Side-chain changes in a nanobody against a DUF3310 domain-containing protein

The target, a DUF3310 domain-containing protein, had this sequence: MTSSPDYKYNEGALIKELQSYIDSTYGEHYSQNKYQATEFIIDGGHGEGFCIGNILKYAQRYGKKDGYNRKDLLKVLHYAIIALHVHDLREYEKEQFDLFCS

The starting binder, a nanobody, had this sequence: QVQLQESGGGLVQAGGSLRLSCAASGRTFGIFAFGWFRQAPGTEREFVAAIKRRSGGTYYADSVKGRFTISIDKAKNTVYLQMNSLKPEDTAVYYCAALQLLSPRNDEVYWGQGTQVTVSS

The two are predicted to dock like this:
Amino acid sequence: MTSSPDYKYNEGALIKELQSYIDSTYGEHYSQNKYQATEFIIDGGHGEGFCIGNILKYAQRYGKKDGYNRKDLLKVLHYAIIALHVHDLREYEKEQFDLFCS
Amino acid sequence: QVQLQESGGGLVQAGGSLRLSCAASGRTFGIFAFGWFRQAPGTEREFVAAIKRRSGGTYYADSVKGRFTISIDKAKNTVYLQMNSLKPEDTAVYYCAALQLLSPRNDEVYWGQGTQVTVSS
């Protein structure tokens, strides 16, 4: 018999919340414009800098002025996920280019 | 959803030069690389040259290295092939190709209609 790890920091529930947060952003009109801009930035080769810059931006915002804004941490996590996508895309590009030239 | 239109082919004497153009249009978002390929009758299509859209990195088949130069005008989404010191064995239909990568496992290669290059002795 196997069971889930004994999570010390509520990781399971927080990951599910992050999924729900991300899902909710795809239905909003202005968020769709934001995602179009993000795709353009990644296509231009600036994806890593854009994601890391936003991670830094929202991490720096957390705990300033109006206290500890939980949404700033969700934004950090979301941009970290997009950064993983950009990383994986870079590796895939190498593979597909080699095939293209063969 | 990417349309590629080659131009610049024709008849040229051995030792001469020719410049091919390939204009990309349509949904060009995500094009990672452009390439030139060629096919002579009775042979398989072969790689000639490629260029990565963002970096400008270039790659050539051994048979054309030092004689052909690929380049890109990013603003026009247009790729060029400058062919110098042409030989009769360079005679072929030349095809432009674009490698589009939108995400992992979401890639496609688009092809132009081809342009004839004939090199006479």
């Amino acid at each position: 018999m196997t069971s889930s790890p004994d999570y010390k920091y509520n990781e399971g529930a927080l990951i599910k919340e992050l999924q729900s947060y991300i899902d909710s952003t795809y239905g909003e009109h202005y968020s769709q414009n934001k995602y179009q801009a993000t795709e353009f930035i990644i296509d231009g080769g600036h994806g890593e800098g854009f994601c890391i810059g936003n991670i830094l931006k929202y991490a720096q915002r957390y705990g300033k002025k109006d206290g500890y804004n939980r949404k700033d941490l969700l934004k950090v996590l979301h941009y970290a996920i997009i950064a993983l996508h950009v990383h994986d895309l870079r590796e895939y590009e190498k593979e597909q280019f080699d095939l293209f030239c063969s | 959803q990417v349309q590629l239109q080659e131009s610049g082919g024709g008849l040229v004497q051995a030792g001469g030069s020719l410049r091919l153009s390939c204009a990309a249009s349509g949904r060009t978002f995500g094009i990672f690389a452009f390439g030139w390929f060629r096919q002579a009758p009775g042979t398989e299509r072969e790689f000639v040259a490629a260029i990565k859209r963002r970096s400008g990195g270039t790659y050539y088949a051994d048979s054309v290295k030092g004689r052909f130069t690929i380049s890109i005008d990013k603003a026009k989404n247009t790729v060029y092939l400058q062919m110098n010191s042409l030989k009769p064995e360079d005679t072929a239909v030349y095809y432009c190709a674009a490698l589009q990568l939108l995400s992992p496992r979401n890639d496609e290669v688009y092809w132009g209609q081809g342009t004839q290059v004939t090199v006479s002795s």

The site was largely helical, with two parts. In the starting complex, the binder's CDR1 and CDR2 loops met target E39 to G45. Target L89 to C101, a stretch bearing the aromatic residues Y92, F97 and F100, was covered by all three CDRs and by framework residues F37 and F47. Numbering is sequential along each chain, and every change is in the binder.

All structures and effects described here are a model's predictions, unverified by experiment. Each design was built on and compared with the baseline, the best design up to that point.

The first design carried L101R in CDR3, and its affinity was estimated to be close to the baseline's. Leucine had rested against target E93 and Q96, whereas arginine formed a salt bridge with E93 and reached L89. Binder P104 lost contact with target D88 and L89, which may have offset the new charge pair.

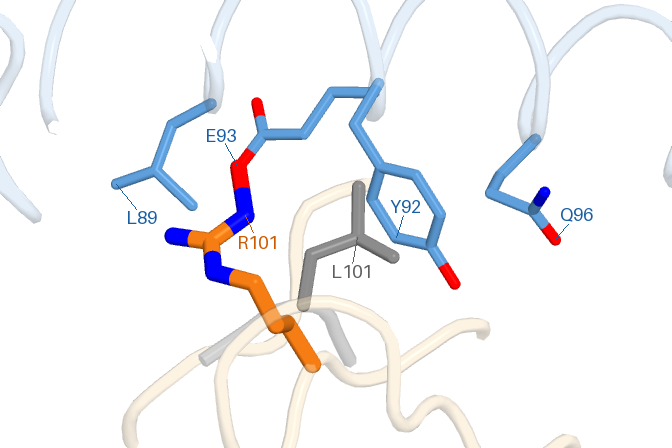
L101R with target L89, Y92, E93 and Q96, showing the old side chain in gray, the new one in orange and the target's residues in blue. Only one of the repeated predictions is pictured each time, with dashes for its possible hydrogen bonds; the text follows the consensus of the predictions, so the two can differ.

R54Q in CDR2 with L99Y in CDR3 probably made little difference. Glutamine gave up the salt bridge to target E93 but hydrogen-bonded to the backbones of both I42 and D43. Tyrosine kept the leucine's contacts with target Q96 and F100 and added a hydrogen bond to Q96. The salt bridge appeared dispensable, at least in this pairing.

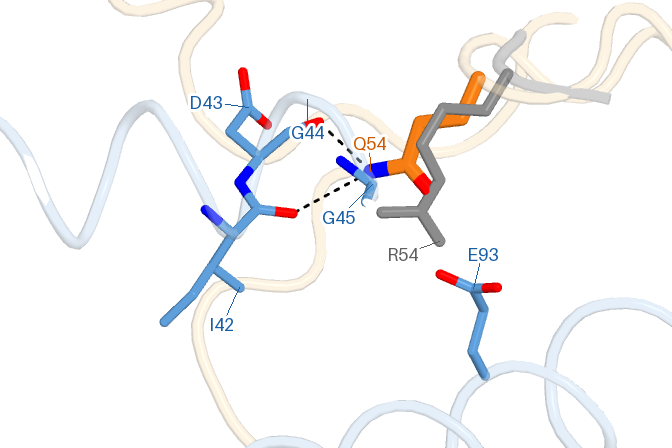
R54Q with target I42, D43, G44, G45 and E93.

With R105K in CDR3, the target was predicted to be engaged as well as before. This residue hydrogen-bonded to target Y92 through its backbone, which lysine could do equally well, and the new side chain also lay against Y92.

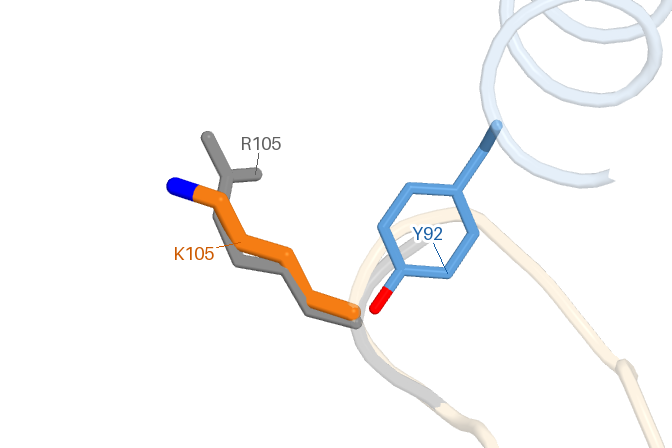
R105K with target Y92.

For F29K in CDR1 with P104E in CDR3, estimated affinity stayed near the baseline. Phenylalanine had lain against target E39, F40 and D43, and proline against D88, L89 and Y92. Neither replacement made a lasting contact, and binder G30 and R53 lost their bonds to target D43. The contacts did not explain why so much loss was tolerated.

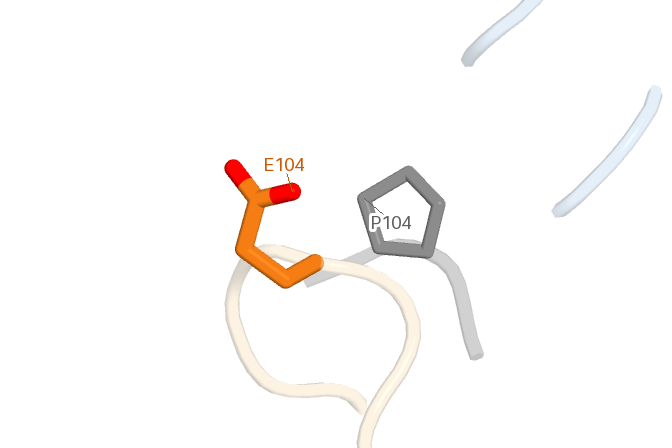
P104E, with the old binder laid onto the new pose and no target residue near enough to draw.

A98M with R105I, both in CDR3, was a probable impairment. Methionine, like alanine, only grazed target F100, while isoleucine lost the backbone hydrogen bond to Y92. A β-branched residue may have suited this loop less well than arginine or lysine, though the methionine could equally have been responsible.

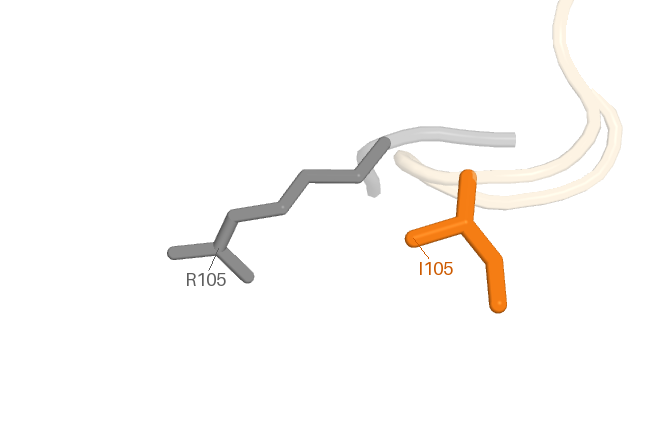
R105I, with the old binder laid onto the new pose and no target residue within drawing range.

With Y59R in CDR2, modelled binding matched the baseline. Arginine preserved the tyrosine's contact with target F97, reached C101 and formed a salt bridge with D98. Exposed charge pairs often barely repay the cost of shedding water, which could explain the absence of a gain.

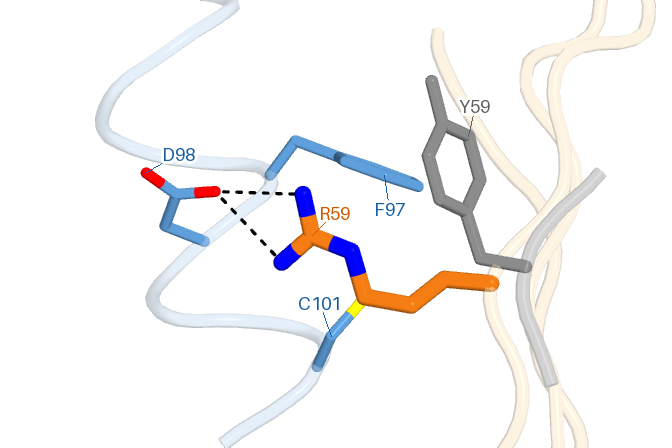
Y59R with target F97, D98 and C101.

The variant combining F29S with D107G in CDR3 had about the same estimated affinity as the baseline. Serine retained only a faint touch on target D43. Glycine lost the aspartate's packing against target Y92 and Q96 but hydrogen-bonded to Y92 through its backbone. Neither original side chain seemed essential in this setting.

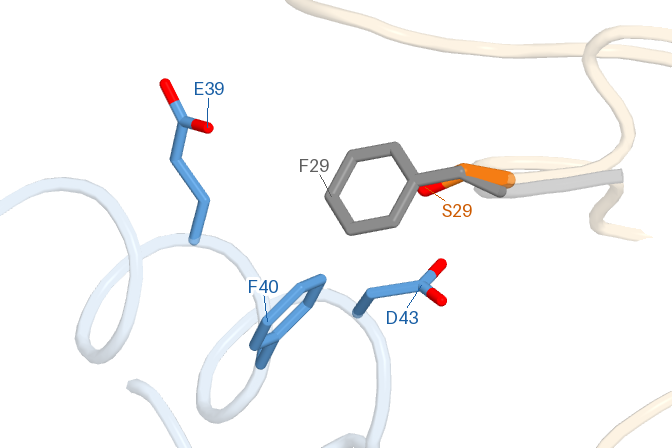
F29S with target E39, F40 and D43.

K52R in CDR2 was a probable improvement and became the new baseline. Both side chains lay against target F97, but arginine's flat guanidinium group may have suited the aromatic ring better. Nearby, binder R54 gained a salt bridge to target D43, while a few packing contacts elsewhere lapsed, so the benefit may have been partly indirect.

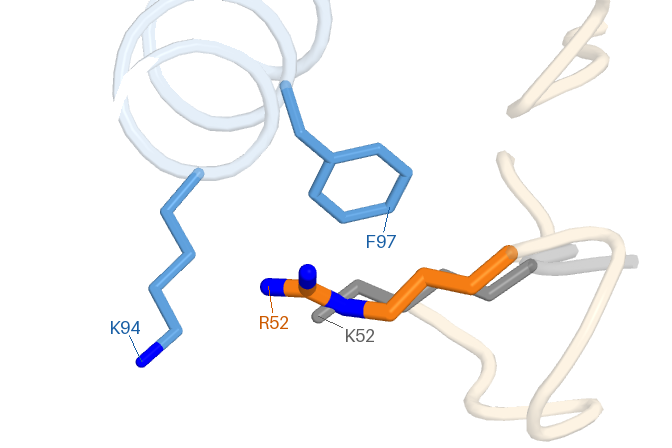
K52R with target K94 and F97.

With G35N in CDR1 and L99F in place, the target was predicted to be engaged far less well. Position 35 still just brushed target F100 and position 99 still packed against it, but binder F37 and A50 lost their hold on that ring. Added bulk may have crowded its seat. Since tyrosine had been tolerated at 99, suspicion fell more on the asparagine, which was never tested alone.

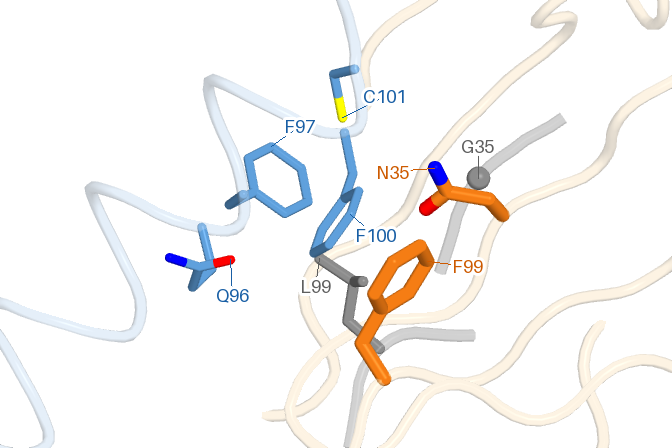
L99F and G35N with target Q96, F97, F100 and C101.

The affinity of the R54Y, Y59M variant was estimated to be lower than the baseline's. Tyrosine replaced the salt bridges to target D43 and E93 with a hydrogen bond to D43, and neighboring binder R53 lost its bond to the D43 backbone. Methionine kept the contact with target C101. A ring at 54 may have unsettled CDR2, but the two effects could not be separated.

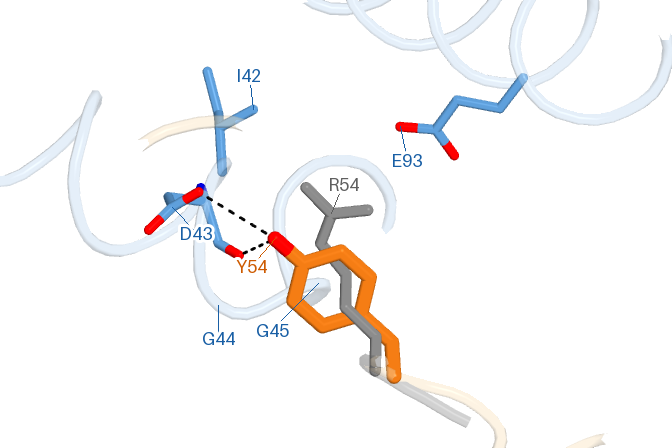
R54Y with target I42, D43, G44, G45 and E93.

F29V with F34Q, both in CDR1, probably weakened binding. Valine touched only target E39, and binder R53 lost both its bonds to D43. Position 34 hardly met the target before or after. It usually points into a nanobody's core, so glutamine there may have disturbed the loop's support.

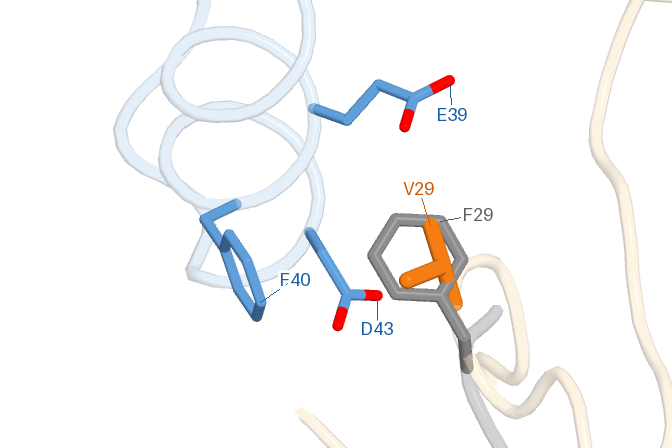
F29V with target E39, F40 and D43.

With G30E in CDR1 and A50T in CDR2, predicted binding fell sharply. The backbone hydrogen bond from position 30 to target D43 disappeared, along with the contacts of binder F29 to E39, F40 and D43. Glutamate was plausibly repelled by this acidic patch. Threonine kept target F97 but exchanged F100 for C101, and may have added to the cost.

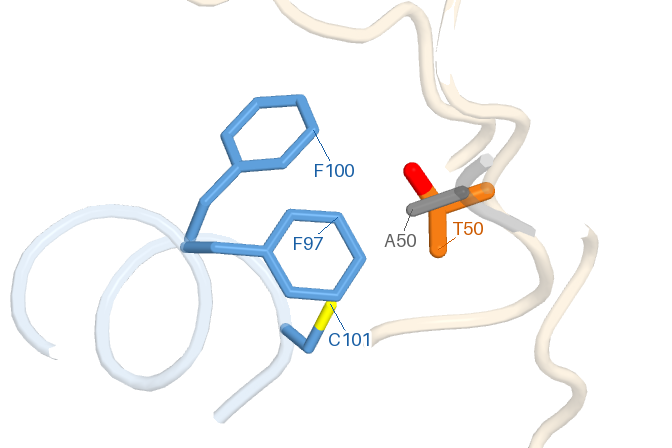
A50T with target F97, F100 and C101.

The R53E variant, changed in CDR2, had a lower estimated affinity than the baseline. Arginine had held target D43 by a salt bridge and a hydrogen bond to its backbone. Glutamate made no stable contact, and binder F29 and G30 also let go of D43. This single change gave the clearest evidence that the patch disfavored an acidic partner.

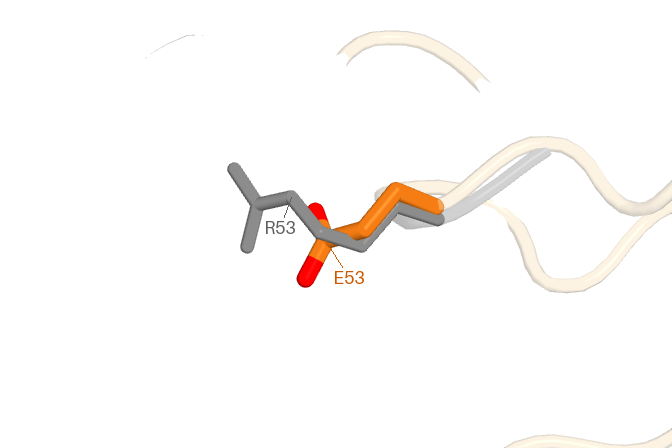
R53E, with the old binder laid onto the new pose and no target residue close enough to show.

L101R with N106E in CDR3 probably strengthened binding, and both were carried forward. Arginine again formed a salt bridge with target E93 while keeping the leucine's contact with L89. Position 106, previously unengaged, gained a backbone hydrogen bond to target Y92. L101R alone had been neutral on the starting binder, so the gain may have required N106E, the presence of R52, or both.

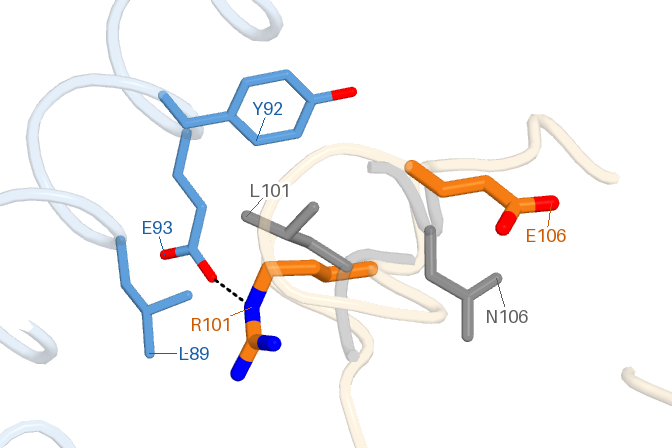
L101R and N106E with target L89, Y92 and E93.

With F29G and R52K in place, the target was predicted to be held far more weakly. Glycine lost the contacts with target E39 and D43. Lysine still lay against target F97, but binder R54 lost its salt bridge to D43 and E106 its bond to Y92. Undoing the favorable K52R probably contributed, and a flexible glycine may have loosened CDR1 as well.

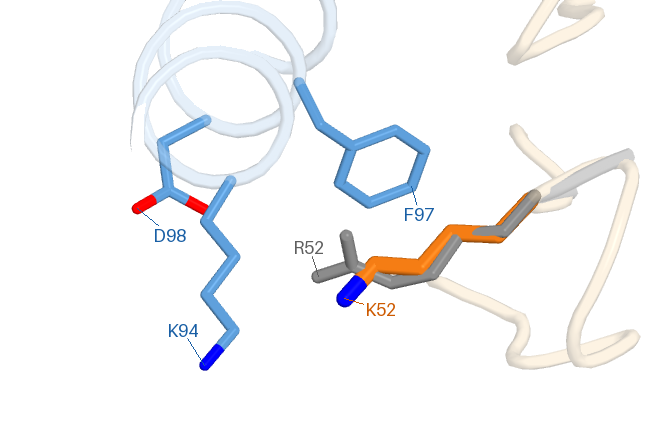
R52K with target K94, F97 and D98.

For F29L with Y59W, estimated affinity was below the baseline. Leucine kept target D43 but lost E39, and tryptophan made the same contacts as tyrosine, with F97 and C101. Binder E106 again lost its bond to target Y92. These modest shifts did not single out a cause.

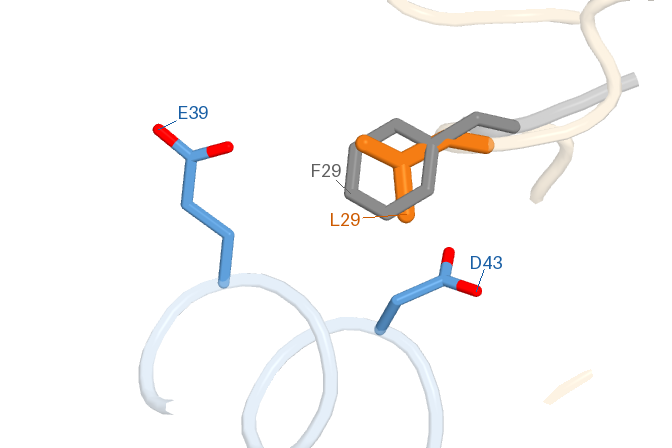
F29L with target E39 and D43.

R54N with D107T was a probable improvement, and both changes were kept. Asparagine surrendered the salt bridges to target D43 and E93, but retained the hydrogen bond to the D43 backbone and lay against G44 and G45. Threonine preserved the aspartate's contacts with target Y92 and Q96 and added a backbone hydrogen bond to Y92. A compact amide may have fitted the glycine turn well, though neither change was isolated.

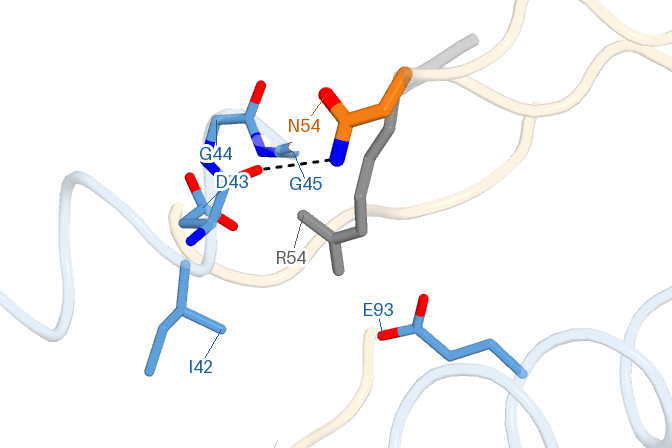
R54N with target I42, D43, G44, G45 and E93.

This design was the best overall, carrying K52R, R54N, L101R, N106E and D107T. It was predicted to bind far better than the starting nanobody, with a confidently modelled interface.

Its sequence was: QVQLQESGGGLVQAGGSLRLSCAASGRTFGIFAFGWFRQAPGTEREFVAAIRRNSGGTYYADSVKGRFTISIDKAKNTVYLQMNSLKPEDTAVYYCAALQRLSPRETEVYWGQGTQVTVSS

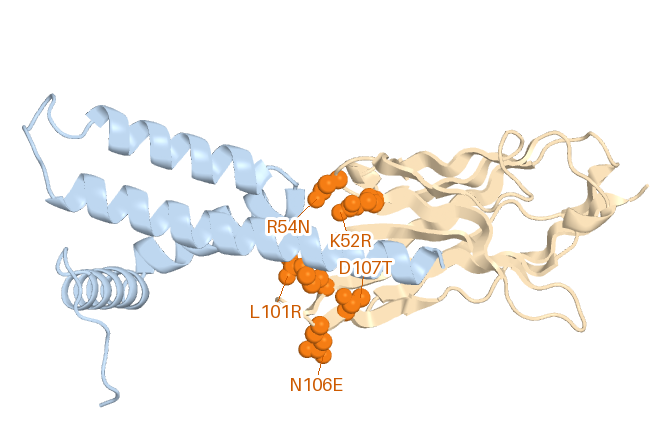
The whole final complex, with the target in pale blue, the binder in pale orange and the side chains that differ from the start as orange spheres.

The predictions favored a binder that held both parts of the site. At target D43, this meant arginine at binder position 53 and a backbone hydrogen bond from G30, with asparagine at 54 beside the glycines. Phenylalanine at 29 covered target E39 and F40, although lysine and serine were tolerated in paired changes. Against target F97, arginine was preferred to lysine at binder position 52, while tyrosine or arginine served at 59. Target F100 sat among the nonpolar binder residues F37, A50, A97 and L99. In CDR3, the favored combination placed R101 against target E93 and directed backbone hydrogen bonds from positions 105 to 107 toward target Y92, with threonine at 107.

The predictions argued against an acidic residue at binder position 53 and, less certainly because the changes were paired, against glutamate at 30, glutamine at 34 or larger residues at 35 and 50 beside target F100. An added salt bridge was not by itself enough to improve predicted binding.